# Nanobody variants against a BolA-like protein

The target is a BolA-like protein from the Chlorella clade.

Target sequence: MVGSSDVEERLRTELDVQDLKVQELAGCGTSFALYIVSESFAGKRLLERHKLVNLALAPLMPHIHALSIKKAKTPEEEQGAAEKQKPPSQQQAAAM

Starting nanobody, numbered sequentially along the chain: EVQLVESGGGLVQPGGSLRLSCAASGFTFSYHSMSWVRQAPGKGLEWVATINHDSSIIDYVDSVKGRFTISRDNAKKSLYLQMNSLRAEDTAVYYCAKTRKILGVYILDYRGQGTLVTVSS

Computed backbone of the complex, before any changes:
């Protein structure tokens, strides 16, 4: 049975998570709402962030009835732009 | 504007110790995971250790576990690596790096210029 702790453990293992809330939703067994603050989202648009979360949870997804990503932000976005830090667009150290 | 400046490298005998420091500027240090990576002569870059933003998650490569300790001081915007029981295989340029974990892989966003550690008899 997949619970919120399994979802949290998987996310923290696969992504660089700074803050996380996994809320079990009533009534429909294995359903979750996610509130994620992660550096792993830097340079990614919202759709890519959701895709990243789904990829991280892929082994659990067959056991999850519903998954709702309510927040997917970087630490800078969550707390504002106090330092105006932009990665040099992490398109990518890997490409160079 | 991002700057990572490493220091503390040097020549040391096998079994000795060194403490590396890294001064960070140009970004909000306390938001980000930081890593030490190293490059031995003629080899590629090797991940050594990572510490998350609040020091609650710390990972090491197996070859240094029990010998190296990564730490950070967010108030001083500083990253540290205490290296004990040094071996010849630890000889490398050590880089301070701002990193992210993506699907189990650490991605380098920035790295410094490095500090040389030579372990030799």

None of these binders has been made or assayed, so all structures and outcomes are computed predictions.

## 1. H32F+Y110S

H32F+Y110S appears detrimental to predicted binding, and the starting design remains the running best. In CDR1, H32 lies against target E39 and hydrogen-bonds to target E76, while Y110 in CDR3 has no stable contact. The variant cannot be placed reliably. Phenylalanine offers these carboxylates no side-chain hydrogen bond, a plausible cost, though Y110S may contribute.

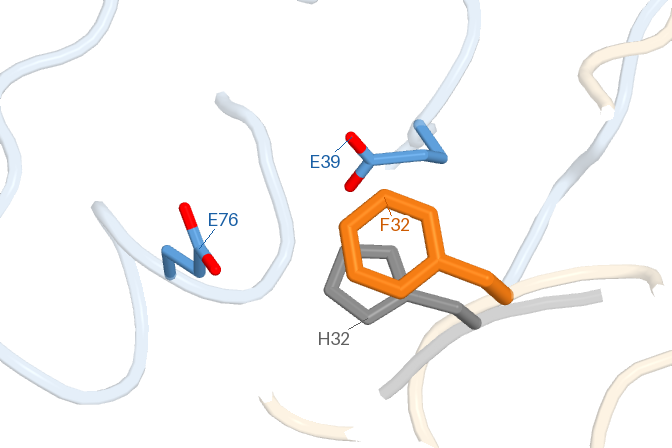
H32F near target E39 and E76, with the old side chain gray, the new one orange and target residues blue. The close-ups each come from a single predicted structure, whose polar contacts are dashed; the discussion ignores those that don't recur across predictions.

## 2. H53S+R100Q

The predicted consequence of H53S+R100Q for complex formation is a loss. H53 in CDR2 rests on target Q18, and R100 in CDR3 on target E39 and A42. No dependable pose emerges. Serine may be too short to reach Q18, and glutamine removes a positive charge beside E39.

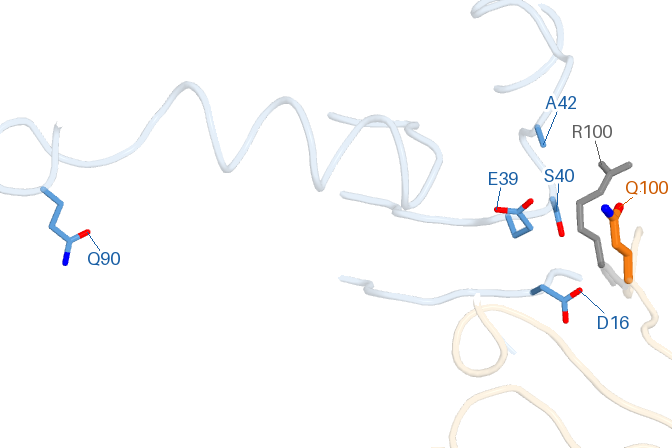
R100Q near target D16, E39, S40 and A42.

## 3. R100I+L108R

The binder with R100I+L108R is expected to bind less avidly than the running best, and its placement is uncertain. Isoleucine brings a branched hydrocarbon to where R100 meets acidic target E39. The new arginine replaces a CDR3 residue without lasting target contact, so it probably cannot supply the missing charge there.

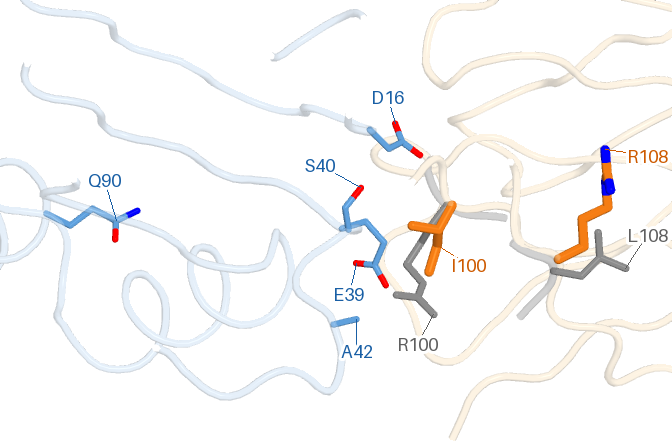
R100I+L108R with target D16, E39, S40 and A42.

## 4. S33N+K101R+I102Y

S33N+K101R+I102Y looks harmful to modelled binding and gives no reliable pose. Binder S33 hydrogen-bonds to target D16. In CDR3, K101 bonds to the target T13 backbone, lies along E14, L15 and D16, and uses its own backbone to bond with D16 and S40. Its neighbour I102 touches target S40 and L52. Every replacement is larger, and any could crowd this close fit.

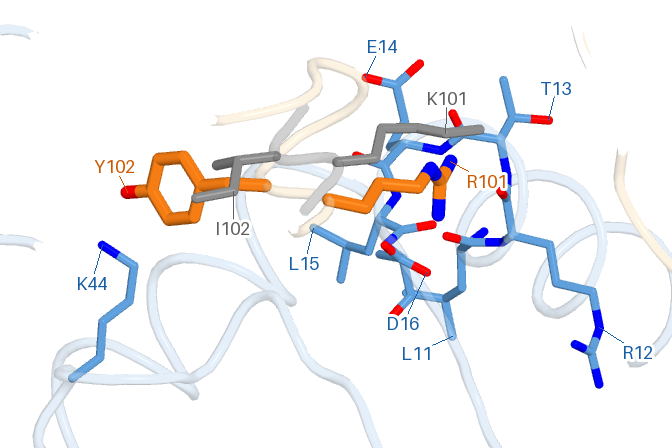
K101R+I102Y laid onto the earlier design's pose, near target L11 through D16 and K44.

## 5. F27N+T28K+K101M

For F27N+T28K+K101M, the computed effect on complex formation is a loss. In CDR1, F27 grazes target E83 and T28 sits against it. The variant has no convincing placement. Methionine is long like lysine but cannot donate K101's side-chain hydrogen bond to the target T13 backbone, a likely cost that cannot be separated from the CDR1 mutations.

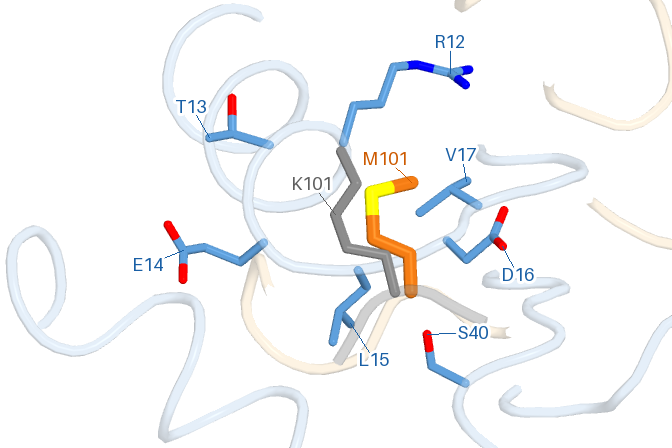
K101M laid onto the earlier design's pose, near target R12 through V17 and S40.

## 6. I107L+Y110M

With I107L+Y110M, the binder is predicted to bind about as avidly as the running best, and neither mutation is kept. Neither CDR3 position holds a steady target contact before or after, which may explain why other hydrophobic side chains are tolerated.

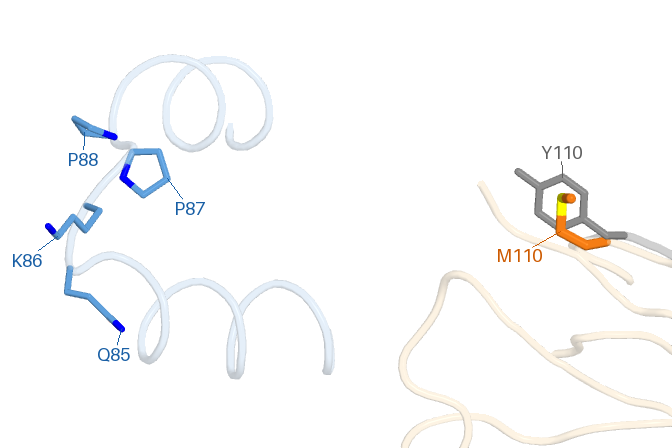
Y110M with target Q85, K86, P87 and P88.

## 7. R100F+L108I

R100F+L108I appears to weaken predicted binding and leaves the pose unresolved. L108I is a conservative change at a position without steady contact. Suspicion falls more on R100F: like glutamine and isoleucine before it, phenylalanine takes away the positive charge next to target E39.

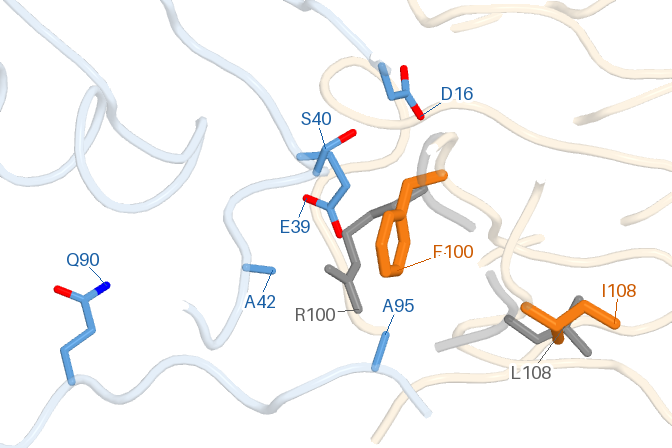
R100F+L108I with target D16, E39, S40 and A42.

## 8. T28R+Y110W

T28R+Y110W makes no clear difference to predicted complex formation and is not carried forward. Where T28 simply touches target E83, R28 forms a salt bridge with it and also reaches target Q79. W110, like the tyrosine, finds no lasting partner. The salt bridge may gain little over leaving both charges in water.

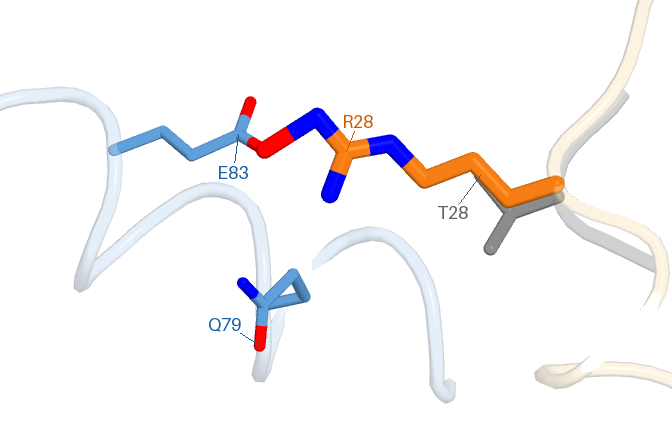
T28R near target Q79 and E83.

## 9. L103P+G104K+I107G

The L103P+G104K+I107G binder is expected to bind less tightly than the running best. In CDR3, L103 and G104 both hydrogen-bond backbone to backbone with target E14, and the leucine nestles against L52, L55 and A56 on a target helix. Binder I107 has no regular contact. No trustworthy pose results. Proline lacks a backbone NH and lysine is less conformationally free than glycine, so either could disrupt the pairing.

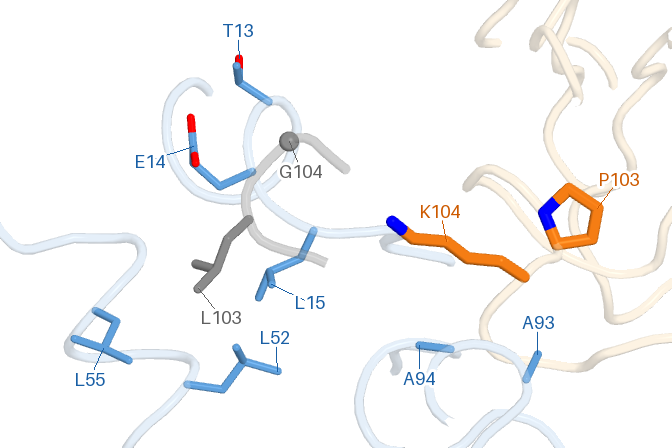
L103P+G104K laid onto the earlier design's pose, near target T13, E14, L15, L52 and L55.

## 10. F27A+H32Q

F27A+H32Q appears beneficial to predicted binding and becomes the running best. A27 gives up the glancing contact with target E83. Q32 loses histidine's hydrogen bond to target E76 and only brushes E39, but binder Y31 and K98 now settle against E39. The gain may come from this rearrangement, since the mutated residues' own contacts do not explain it.

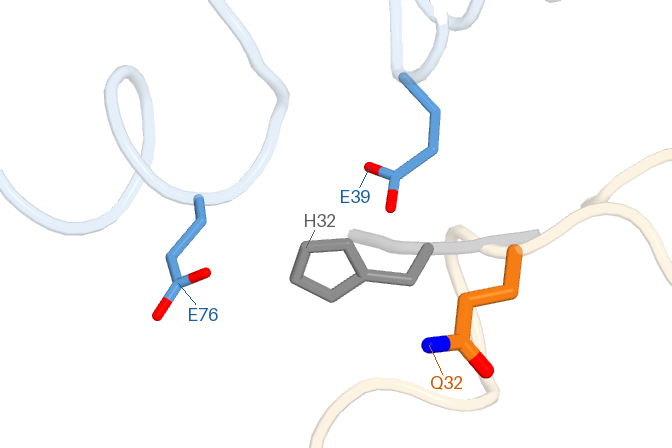
H32Q near target E39 and E76.

## 11. Y31N+H53Y+I102P

The modelled consequence of Y31N+H53Y+I102P is a large loss in complex formation, with no credible pose. In the running best, Y31 lies against target E39, P75 and E76 while its backbone bonds to Q18. Binder H53 also meets Q18, and I102 skims a patch including target S40 and L52. Asparagine removes a broad aromatic surface, and proline may distort the backbone-bonded stretch of CDR3.

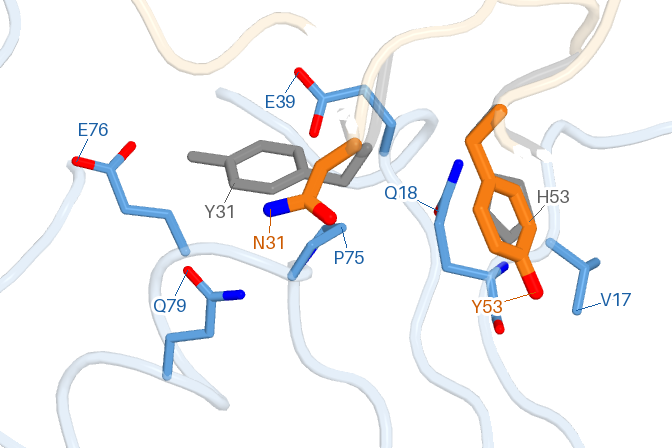
Y31N+H53Y laid onto the earlier design's pose, near target Q18, E39, P75 and E76.

## 12. Y31W+H53Q+G104S

The binder carrying Y31W+H53Q+G104S is predicted to bind less avidly than the running best, and its position is ill defined. Tryptophan may be too bulky beside target P75 and E76, glutamine removes the ring resting on target Q18, and serine could strain the backbone paired with target E14. Their separate effects are unknown.

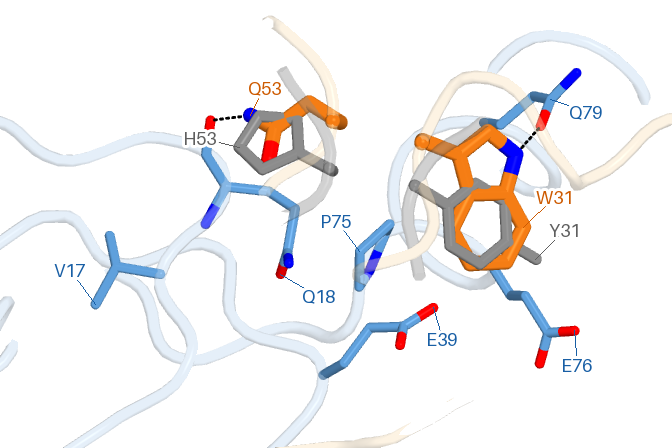
Y31W+H53Q near target Q18, E39, P75 and E76.

## 13. A27F+D109L

A27F+D109L looks favorable for computed binding, and both mutations enter the running best. Neither position steadily touches the target before or after, but the partners of target E39 change. Binder Y31 and K98 leave it, breaking a K98 salt bridge, while Q32 now packs against and hydrogen-bonds to it and R100 bonds to its backbone. Removing the CDR3 aspartate may reorganize the loops or suit this acidic surface, though the restored F27 could also matter.

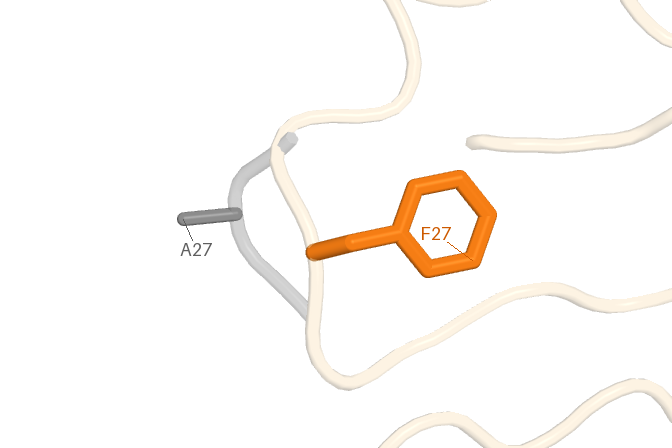
A27F with the old binder laid onto the new pose and no target residue near enough to draw.

## 14. T28N+K101R

For T28N+K101R, the predicted result is a loss in complex formation. Binder position 28 has no stable contact in either form. R101 retains lysine's hydrogen bonds to the target R12 and T13 backbone, its backbone bonds to D16 and S40, and its contact with L15, but no longer packs along T13 and E14. The broad guanidinium group seems to fit less snugly.

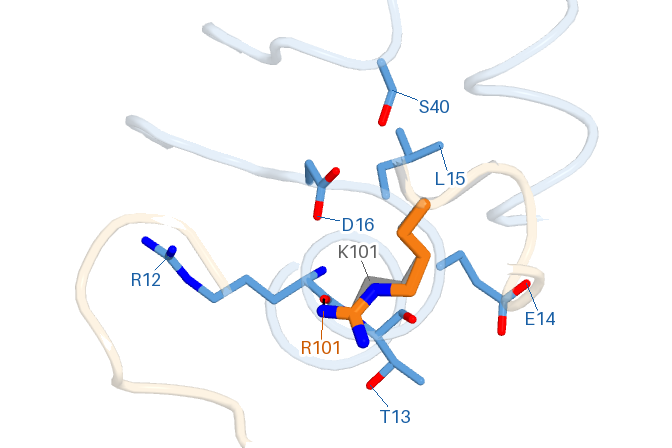
K101R near target R12 through D16 and S40.

## 15. H53Y+I102L

With H53Y+I102L, the binder is expected to hold the target less tightly than the running best. Y53 stays against target Q18 and adds a hydrogen bond to its backbone, and L102 reaches target L52 as well as S40. Binder K101 trades packing against target T13 for D16. These seemingly favorable contacts do not explain the decline.

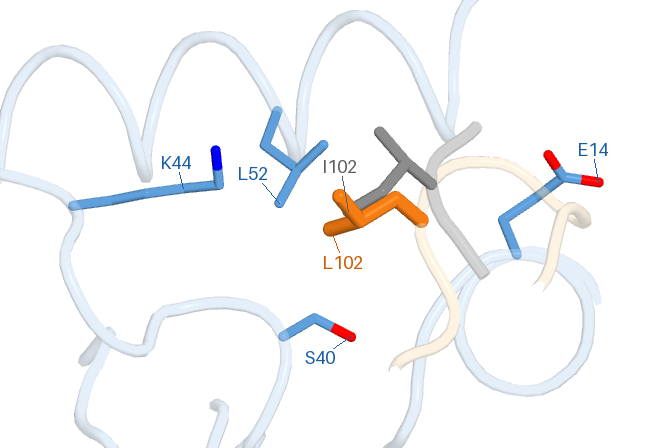
I102L near target E14, S40, K44 and L52.

## 16. T99I+G104R

T99I+G104R appears strongly detrimental to predicted binding. In CDR3, I99 loses threonine's faint contact with target D16. R104 keeps the backbone pairing with target E14, packs against T13 and E14 and forms a salt bridge with E14, but brings its charge close to target R10. Meanwhile binder K101 loses its packing against T13 and E14 and its backbone bond to D16. Repulsion and a disturbed K101 plausibly outweigh the salt bridge.

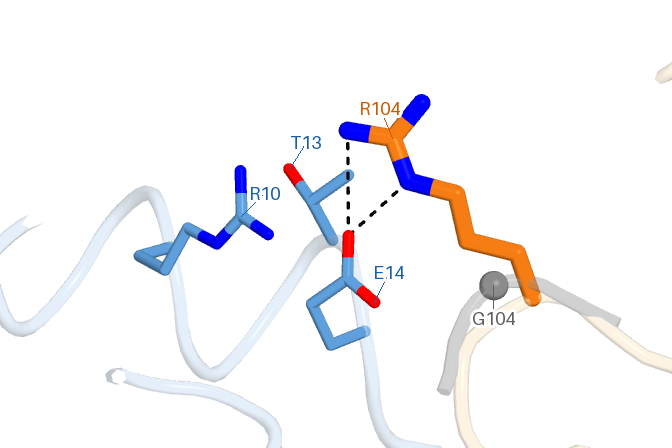
G104R near target R10, T13 and E14.

## 17. I57V+L103F

The computed consequence of I57V+L103F is a large loss in complex formation, and no pose is reliable. I57 in CDR2 only grazes target R12, making L103F the likelier cause. A rigid ring may not fit where leucine meets target L52, L55 and A56, and could pull the binder backbone away from target E14.

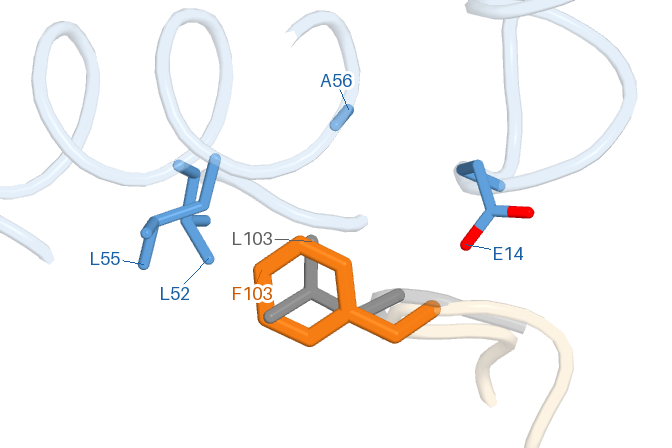
L103F near target E14, L52, L55 and A56.

## 18. Y31F+Q32H+L108I

The binder with Y31F+Q32H+L108I is predicted to bind more avidly than the running best and replaces it. F31 keeps the backbone bond to target Q18 and the packing against P75 and E76, and extends to Q79. H32 touches and hydrogen-bonds to target E39 as glutamine does, while I108 has no steady contact. Dropping the hydroxyl may seat the ring better on the target helix, although Y31F is not tested alone.

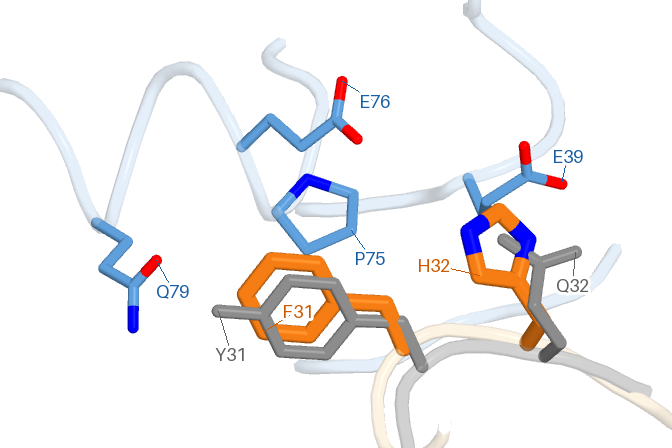
Y31F+Q32H near target E39, P75, E76 and Q79.

## 19. F31L+K101R

F31L+K101R appears severely harmful to modelled binding and yields no dependable pose. Leucine lacks the flat ring that covers target P75, E76 and Q79, and arginine may again forfeit lysine's packing along target T13 and E14. Weakening both patches together could explain the size of the drop.

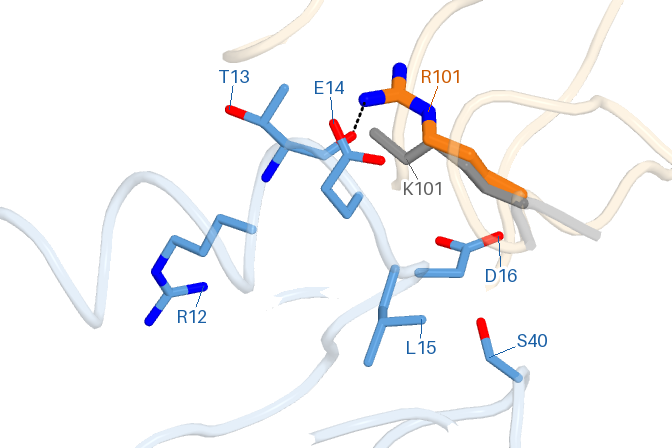
K101R alongside target R12 through D16 and S40.

## The best design

Variant 18 is the overall best, with a confidently modelled interface and far better predicted binding than the start. It descends through variants 10 and 13. Because binder positions 27 and 32 return to their original residues, the net change is Y31F+L108I+D109L.

Final sequence: EVQLVESGGGLVQPGGSLRLSCAASGFTFSFHSMSWVRQAPGKGLEWVATINHDSSIIDYVDSVKGRFTISRDNAKKSLYLQMNSLRAEDTAVYYCAKTRKILGVYIILYRGQGTLVTVSS

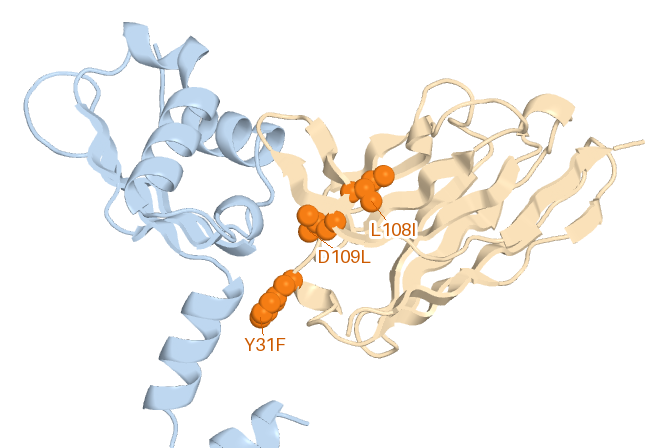
The whole final complex, with the target pale blue, the binder pale orange and side chains that differ from the start as orange spheres.

## What this target wants from a binder

The predictions favor a CDR3 that hydrogen-bonds along target R12 to D16 and keeps binder residues 100 to 104 intact. That means arginine at 100 for a salt bridge with target E39, lysine at 101 to fit along the target backbone, isoleucine at 102 against S40 and L52, leucine at 103 on the hydrophobic L52, L55 and A56 patch, and glycine at 104 paired with E14.

Elsewhere in the binder, they favor phenylalanine at 31 against the target helix bearing P75, a hydrogen-bonding histidine or glutamine at 32 beside E39, a small serine at 33 for D16, and histidine at 53 on Q18. Leucine in place of binder D109 accompanies a gain without steady contact of its own.

They disfavor removing the charge at 100, changing K101 even to arginine, putting proline or aromatic rings at 102 or 103, adding a side chain at 104, and moving away from a single aromatic ring at 31. An extra salt bridge or hydrogen bond does not assure better predicted binding. Since every variant combines mutations, these preferences for individual positions remain inferences.